Changing a minibinder against a phage tail assembly chaperone

The target is the phage tail assembly chaperone from Methylomagnum ishizawai, possibly just one domain of it.

Target sequence: MPETTLSIGAVDFAFTVDHTAINTFLNDTTPADKIGPAFNFVMGCVAPDQKAALKNALTSGGEIKGILALQVAGTLVEEGADTVKVAVKKPKPKPSA

Starting binder sequence: MDEFENYSLAEQVEILKKEAADLEAMSKSELLKKMIDILEFMLELIYEEVKENEGSMSEEKRKRLEEDAAYNKRRIARYRELLAQ

Every structure here is modeled, and every statement about binding is a prediction drawn from the modeled interface, not a measurement.

1. K34M is expected to reduce affinity sharply. In the starting design, our first template, Lys34 on the binder's helix 1 rests against target Leu26. Methionine looks like a reasonable partner for a leucine, yet the variant has no reliable docked arrangement. The lysine may contribute through its charge as well as its carbon chain, though the Leu26 contact alone doesn't show how.

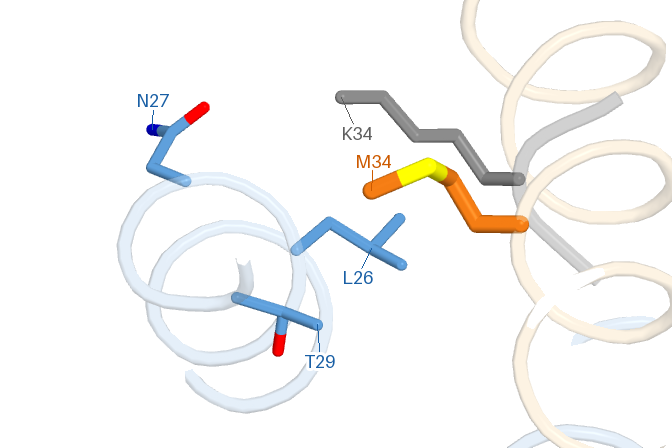
K34M beside target Leu26, Asn27 and Thr29, with the old side chain in gray, the new one in orange and target residues in blue, as in all the close-ups. Dashes in these pictures mark polar contacts in a single prediction; the description keeps to bonds found in a majority of the models.

2. With D37K, affinity is expected to drop steeply. Binder Asp37, also on helix 1, forms a salt bridge with the target's Lys34, and after the change the model cannot place the binder with confidence. The likely reason is that an attractive pair becomes two neighboring positive charges. Asp37 stays.

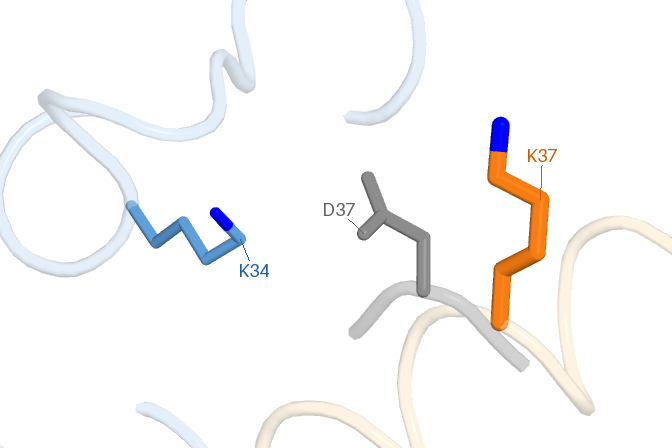
D37K and the target's Lys34.

3. M42L is expected to enhance affinity. Met42 on binder helix 1 lies against target Leu70 and Gln71, and leucine keeps both while adding Ile67. The binder also resettles, so that its Arg75 hydrogen bonds to the backbone of target Gly74. A branched, less flexible side chain probably fits this largely hydrophobic stretch of target helix more snugly. This variant becomes the template.

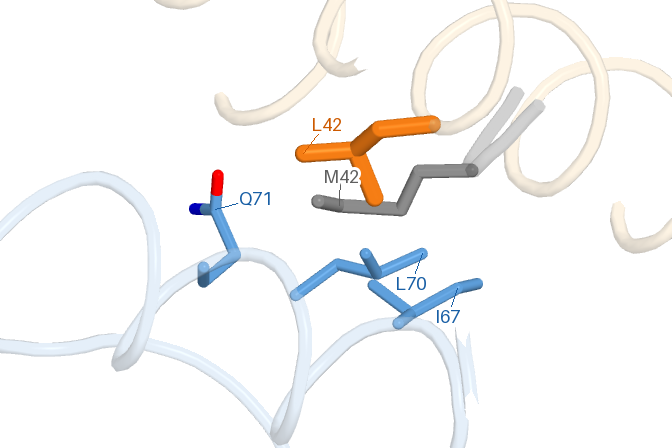
M42L with target Ile67, Leu70 and Gln71.

4. E3H should leave affinity about where it is. Position 3 sits in a loop near the binder's N terminus, and neither glutamate nor histidine makes a lasting contact with the target. The docking moves and binder Arg64 meets target Lys94, but with no net benefit, so the change is dropped.

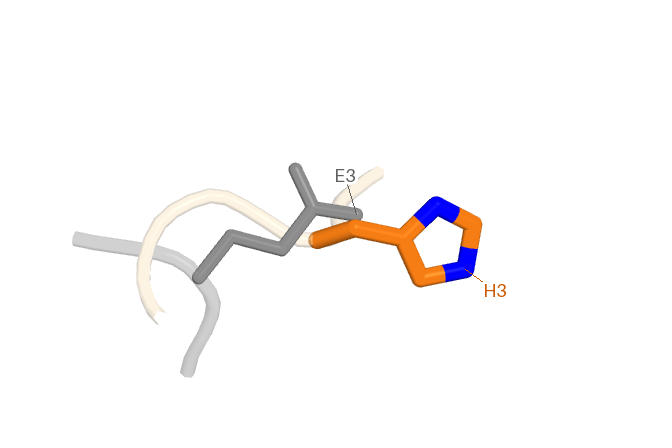
E3H, with no target residue near enough to draw.

5. For R78E, the expectation is a large reduction in affinity. Arg78 on binder helix 2 only grazes target Val88, yet the glutamate variant has no dependable binding mode. So faint a contact doesn't explain the loss. One possibility is that a negative charge is unwelcome on a helix that faces the target's Glu78. The template keeps its arginine.

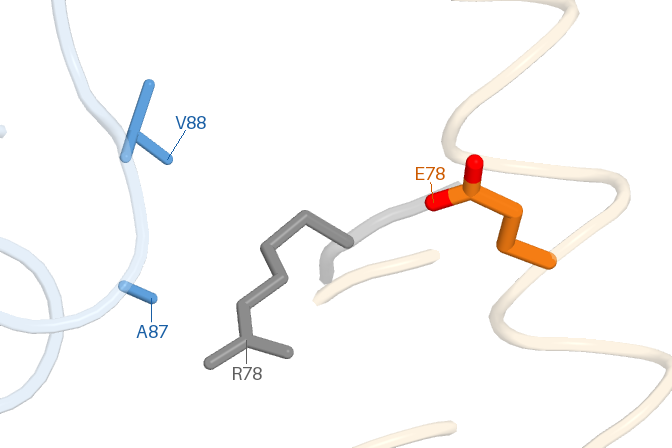
R78E overlaid on the earlier design's pose, near target Ala87 and Val88.

6. K18Q is expected to make little difference to affinity. Binder Lys18, on helix 1, has no persistent partner on the target, and neither does the glutamine, although the binder sits somewhat differently. Removing this charge seems to be tolerated, but it offers no reason to replace the template.

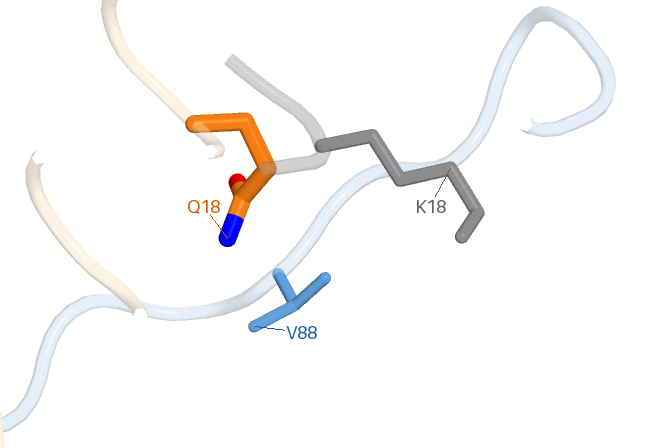
K18Q near target Val88, with the old binder overlaid on the new pose.

7. Y71F is expected to reduce affinity. Tyr71 on binder helix 2 brushes target Glu78, whereas the phenylalanine brushes target Gln71 in an altered docking. Only the hydroxyl is removed, which suggests that a polar tip is useful among these polar neighbors. Both contacts are too light to make that a firm explanation. Tyr71 is retained.

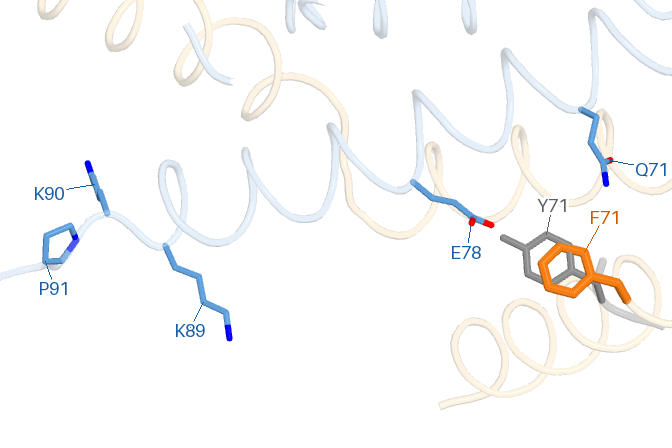
Y71F with target Gln71, Glu78, Lys89, Lys90 and Pro91.

8. Together, K28R+L32M+Y71Q are expected to reduce affinity greatly. In the template, binder Lys28 leans on target Thr83 and Leu32 skims Val84, both from helix 1, while binder Tyr71 lightly meets target Glu78. The variant yields no trustworthy complex, so there are no new contacts to compare. Each change looks modest, and the loss can't be assigned to any one of them. None is kept.

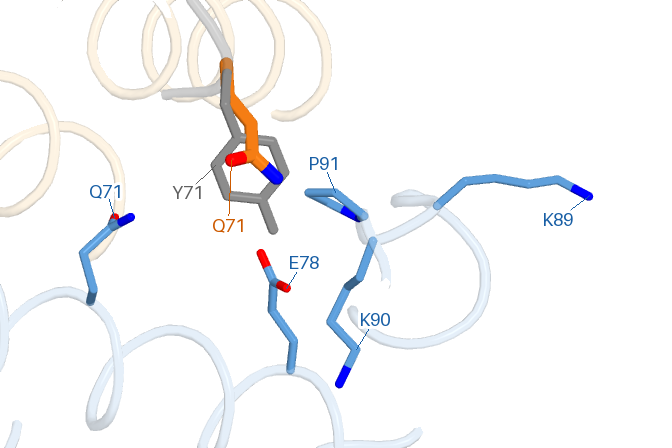
Y71Q overlaid on the earlier design's pose, with target Gln71, Glu78, Lys89, Lys90 and Pro91.

9. K18E+L42M+S56G lowers the expected affinity. The binder repositions, its Glu18 comes just within reach of target Lys89 and Lys90, and its loop position 56 stays clear of the target as either serine or glycine. Back at methionine, binder position 42 holds target Leu70 and Gln71 but loses Ile67. That mirrors step 3 and makes the reversion a plausible cause, though the other changes may contribute. The template is unchanged.

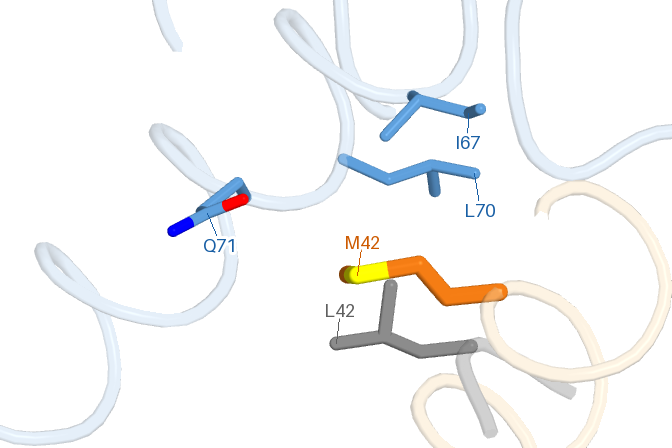
L42M with target Ile67, Leu70 and Gln71.

10. R78Q is expected to cut affinity severely. As in step 5, binder Arg78 gives up only a glancing contact with target Val88, and the model no longer finds a convincing placement. Glutamine is neutral, so an added negative charge can't be the whole explanation for the earlier result. More likely the arginine's own charge or reach matters in a way this contact doesn't reveal. Arg78 stays.

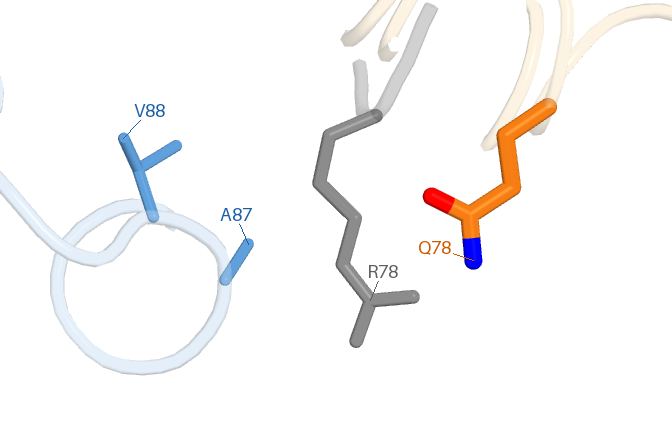
R78Q overlaid on the earlier design's pose, near target Ala87 and Val88.

11. The combination I46L+Y71A+R78E is expected to leave affinity far lower. It alters binder Ile46, which sits against target Ile67 from helix 1, along with the light contacts of binder Tyr71 to target Glu78 and binder Arg78 to target Val88. No reliable docking results. Since R78E does this much damage alone, we learn little about Leu46 or Ala71, and the set is discarded.

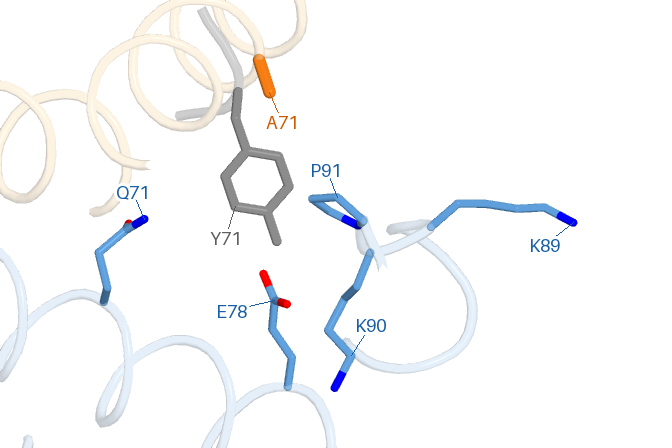
Y71A overlaid on the earlier design's pose, with target Gln71, Glu78, Lys89, Lys90 and Pro91.

12. With D68Y, affinity is expected to rise. Asp68 on binder helix 2 hardly reaches target Gln71 and Ser96, while tyrosine lies properly against Gln71 and Pro91. As the binder adjusts, its Leu65 meets target Ile67 and its Tyr71 settles against target Val88 and Lys89. The broad ring probably fills space that the short aspartate leaves open, helping helix 2 engage both the target's helix and its C-terminal tail. This is the new template.

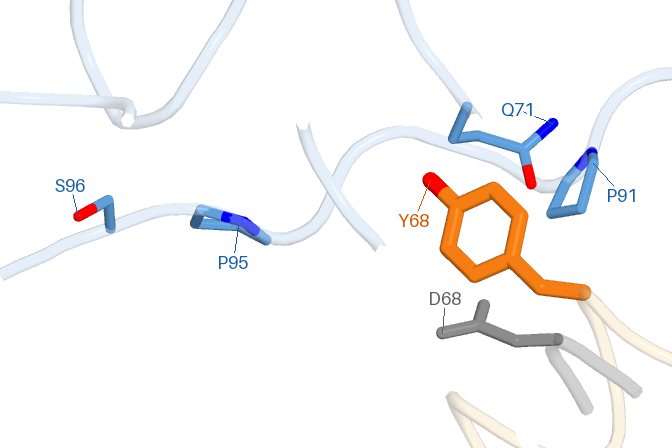
D68Y with target Gln71, Pro91, Pro95 and Ser96.

13. R64Q is expected to reduce affinity. In this template, Arg64 on binder helix 2 runs alongside target Lys94, but the glutamine finds no stable partner. Contacts gained in step 12 also disappear: binder Leu65 with target Ile67, Tyr68 with Pro91, and Tyr71 with Lys89. In this setting, the longer arginine may help keep helix 2 seated against the tail. The change is not adopted.

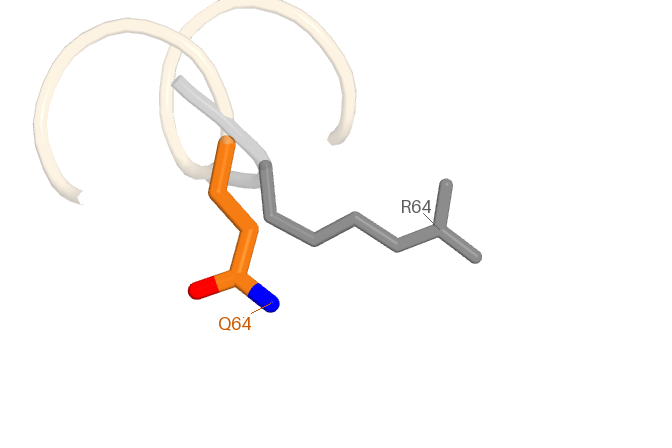
R64Q with the old binder overlaid on the new pose and no target residue near enough to draw.

14. A large fall in affinity is expected from L42F. Binder Leu42 nestles among target Ile67, Leu70 and Gln71, and with phenylalanine the model cannot settle on a complex. All three residues tried here are hydrophobic, so shape is the likelier issue: methionine fits, leucine fits better, and a rigid ring is probably too bulky. Leu42 remains.

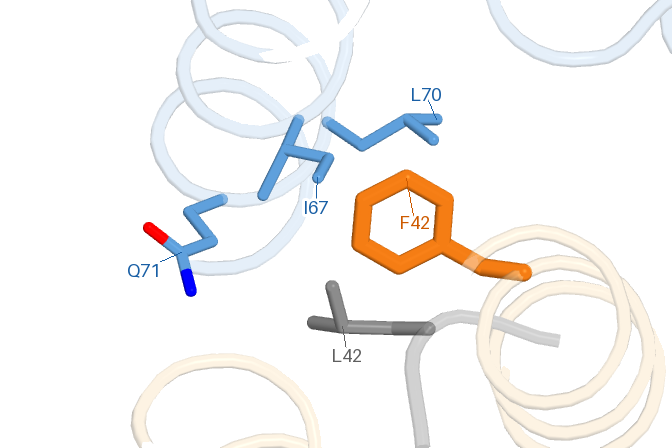
L42F with target Ile67, Leu70 and Gln71.

15. F41Y+K61D+R64Q is expected to enhance affinity. On binder helix 1, Tyr41 keeps the phenylalanine's contacts with target Lys34 and Leu70 but not Ile35. On helix 2, Lys61 has no regular partner, whereas Asp61 edges up to target Lys94, and Gln64 lies against that lysine as the arginine did. Binder Tyr68 gains target Pro93 and a hydrogen bond to the Lys94 backbone, and binder Arg75 rests on target Gly74. In exchange, binder Leu45 leaves target Ile35, and binder Arg74 loses a hydrogen bond to the target's Lys89 backbone. Swapping positive charge for negative may suit the lysine-rich tail, but no change is isolated here. R64Q is unfavorable alone, so its partners either offset it or alter its effect. All three enter the template.

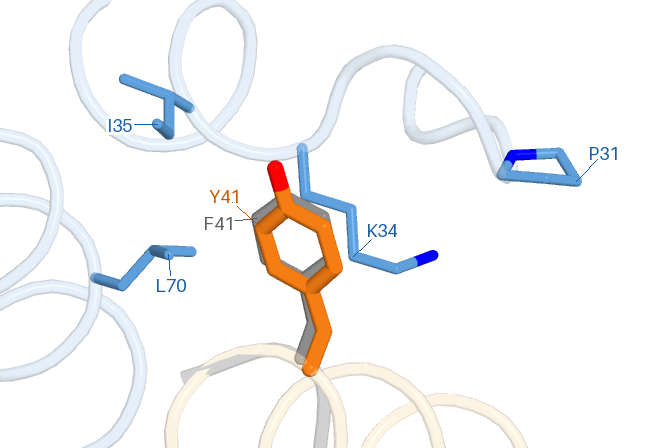
F41Y with target Pro31, Lys34, Ile35 and Leu70.

16. K34E is expected to reduce affinity by a wide margin. Glutamate at binder position 34 still lies against target Leu26, but the docking changes around it. Binder Met35 gains target Gly74 and Leu45 regains Ile35, while binder Leu31 loses target Leu26, Leu45 loses Ile67, and Gln64 loses Lys94. Taken with step 1, this suggests that touching Leu26 isn't enough. Both replacements remove a positive charge, which may help orient helix 1. The lysine stays.

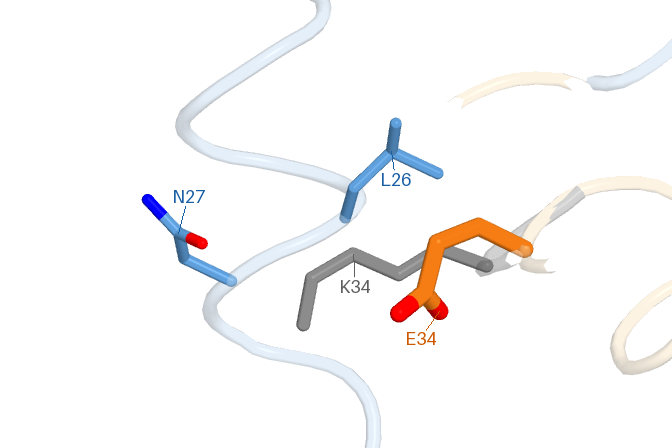
K34E with target Leu26 and Asn27.

17. Y71E raises the expected affinity. By now binder Tyr71 hydrogen bonds to target Glu78 and lies along Val88, Lys89, Lys90 and Pro91, whereas the glutamate only skims target Gln71 and Thr75. The binder moves, also giving up the contacts of its Leu31 with target Val84, Gln64 with Lys94, and Tyr68 with Pro91. In return, binder Arg75 hydrogen bonds to target Thr75 and presses against both Thr75 and Glu78. The benefit seems indirect: a smaller polar residue may let helix 2 seat better on the target's helix, which the phenylalanine ring of step 7 would not allow. The variant takes over as the template.

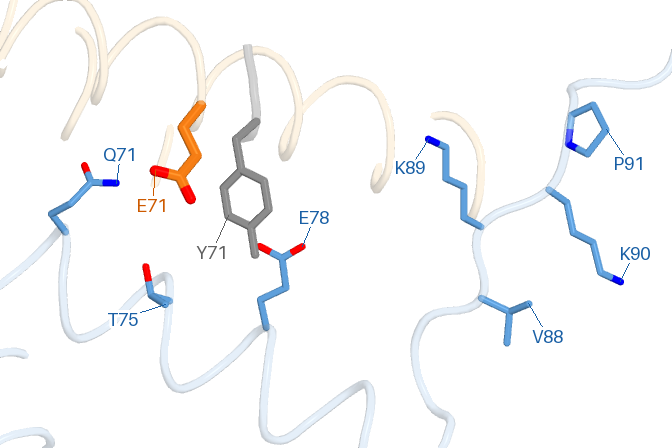
Y71E with target Gln71, Thr75, Glu78, Val88, Lys89, Lys90 and Pro91.

18. With L45H+R78Y+Y79R, affinity is expected to be much reduced. Binder Leu45 sits firmly against target Ile67, but histidine makes only passing contact with Ile35 and Ile67. Binder Arg78, which in this template forms a salt bridge with target Glu78, becomes a tyrosine with no consistent partner. Binder position 79 goes from grazing that glutamate to forming a salt bridge with it, and the docking is displaced. Evidently the new bridge doesn't compensate. Both the polar residue at a hydrophobic site and the loss of Arg78 are plausible causes, and this step can't separate them.

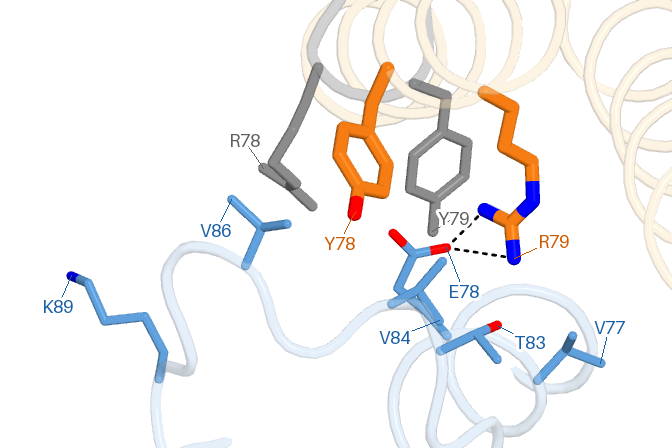
R78Y+Y79R with target Val77, Glu78, Thr83, Val84, Val86 and Lys89.

The best design overall is the template from step 17, carrying F41Y+M42L+K61D+R64Q+D68Y+Y71E. Its modeled interface is confident, and its affinity is expected to be far higher than that of the starting design.

Final binder sequence: MDEFENYSLAEQVEILKKEAADLEAMSKSELLKKMIDILEYLLELIYEEVKENEGSMSEEDRKQLEEYAAENKRRIARYRELLAQ

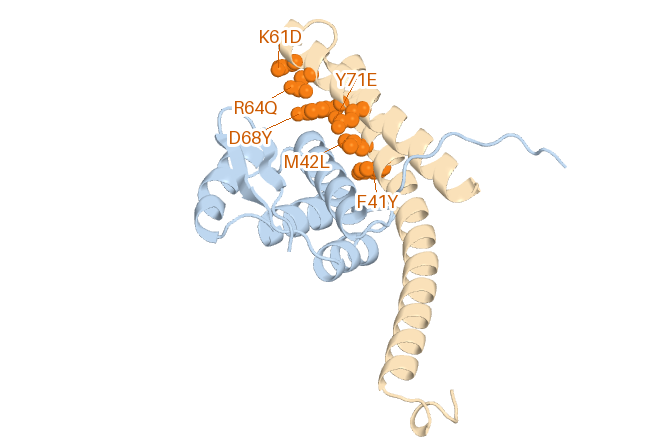
The whole final complex, with the target in pale blue, the binder in pale orange and the side chains that differ from the start as orange spheres.

For this target, the predictions favor a largely hydrophobic face on binder helix 1. Binder Leu31, Met35 and Ile38 cover target Phe25, Leu26, Thr29 and Val77, and the Tyr41 ring lies against target Lys34 and Leu70. Target Ile67 is a hub, met by binder Leu42, Leu45, Ile46, Glu49, Leu65 and Tyr68. Position 42 does best with leucine, and an aromatic ring at 68 is preferred to aspartate.

Around that face, the predictions favor particular polar residues. On helix 1, keep binder Lys34 against target Leu26 and binder Asp37 paired with target Lys34. On helix 2, Asn72 hydrogen bonds to target Gln71, Arg75 hydrogen bonds to target Thr75, and both Arg75 and Arg78 form salt bridges with target Glu78. Glutamate at binder position 71 is preferred to tyrosine in the later template, even though it gives up contacts with the target's tail.

The modeled results argue against phenylalanine at binder position 42 or 71, a positive charge at 37, and replacing Lys34 or Arg78. They support Gln64 only in the company of Tyr41 and Asp61, and show little to gain from the changes tried at positions 3 and 18.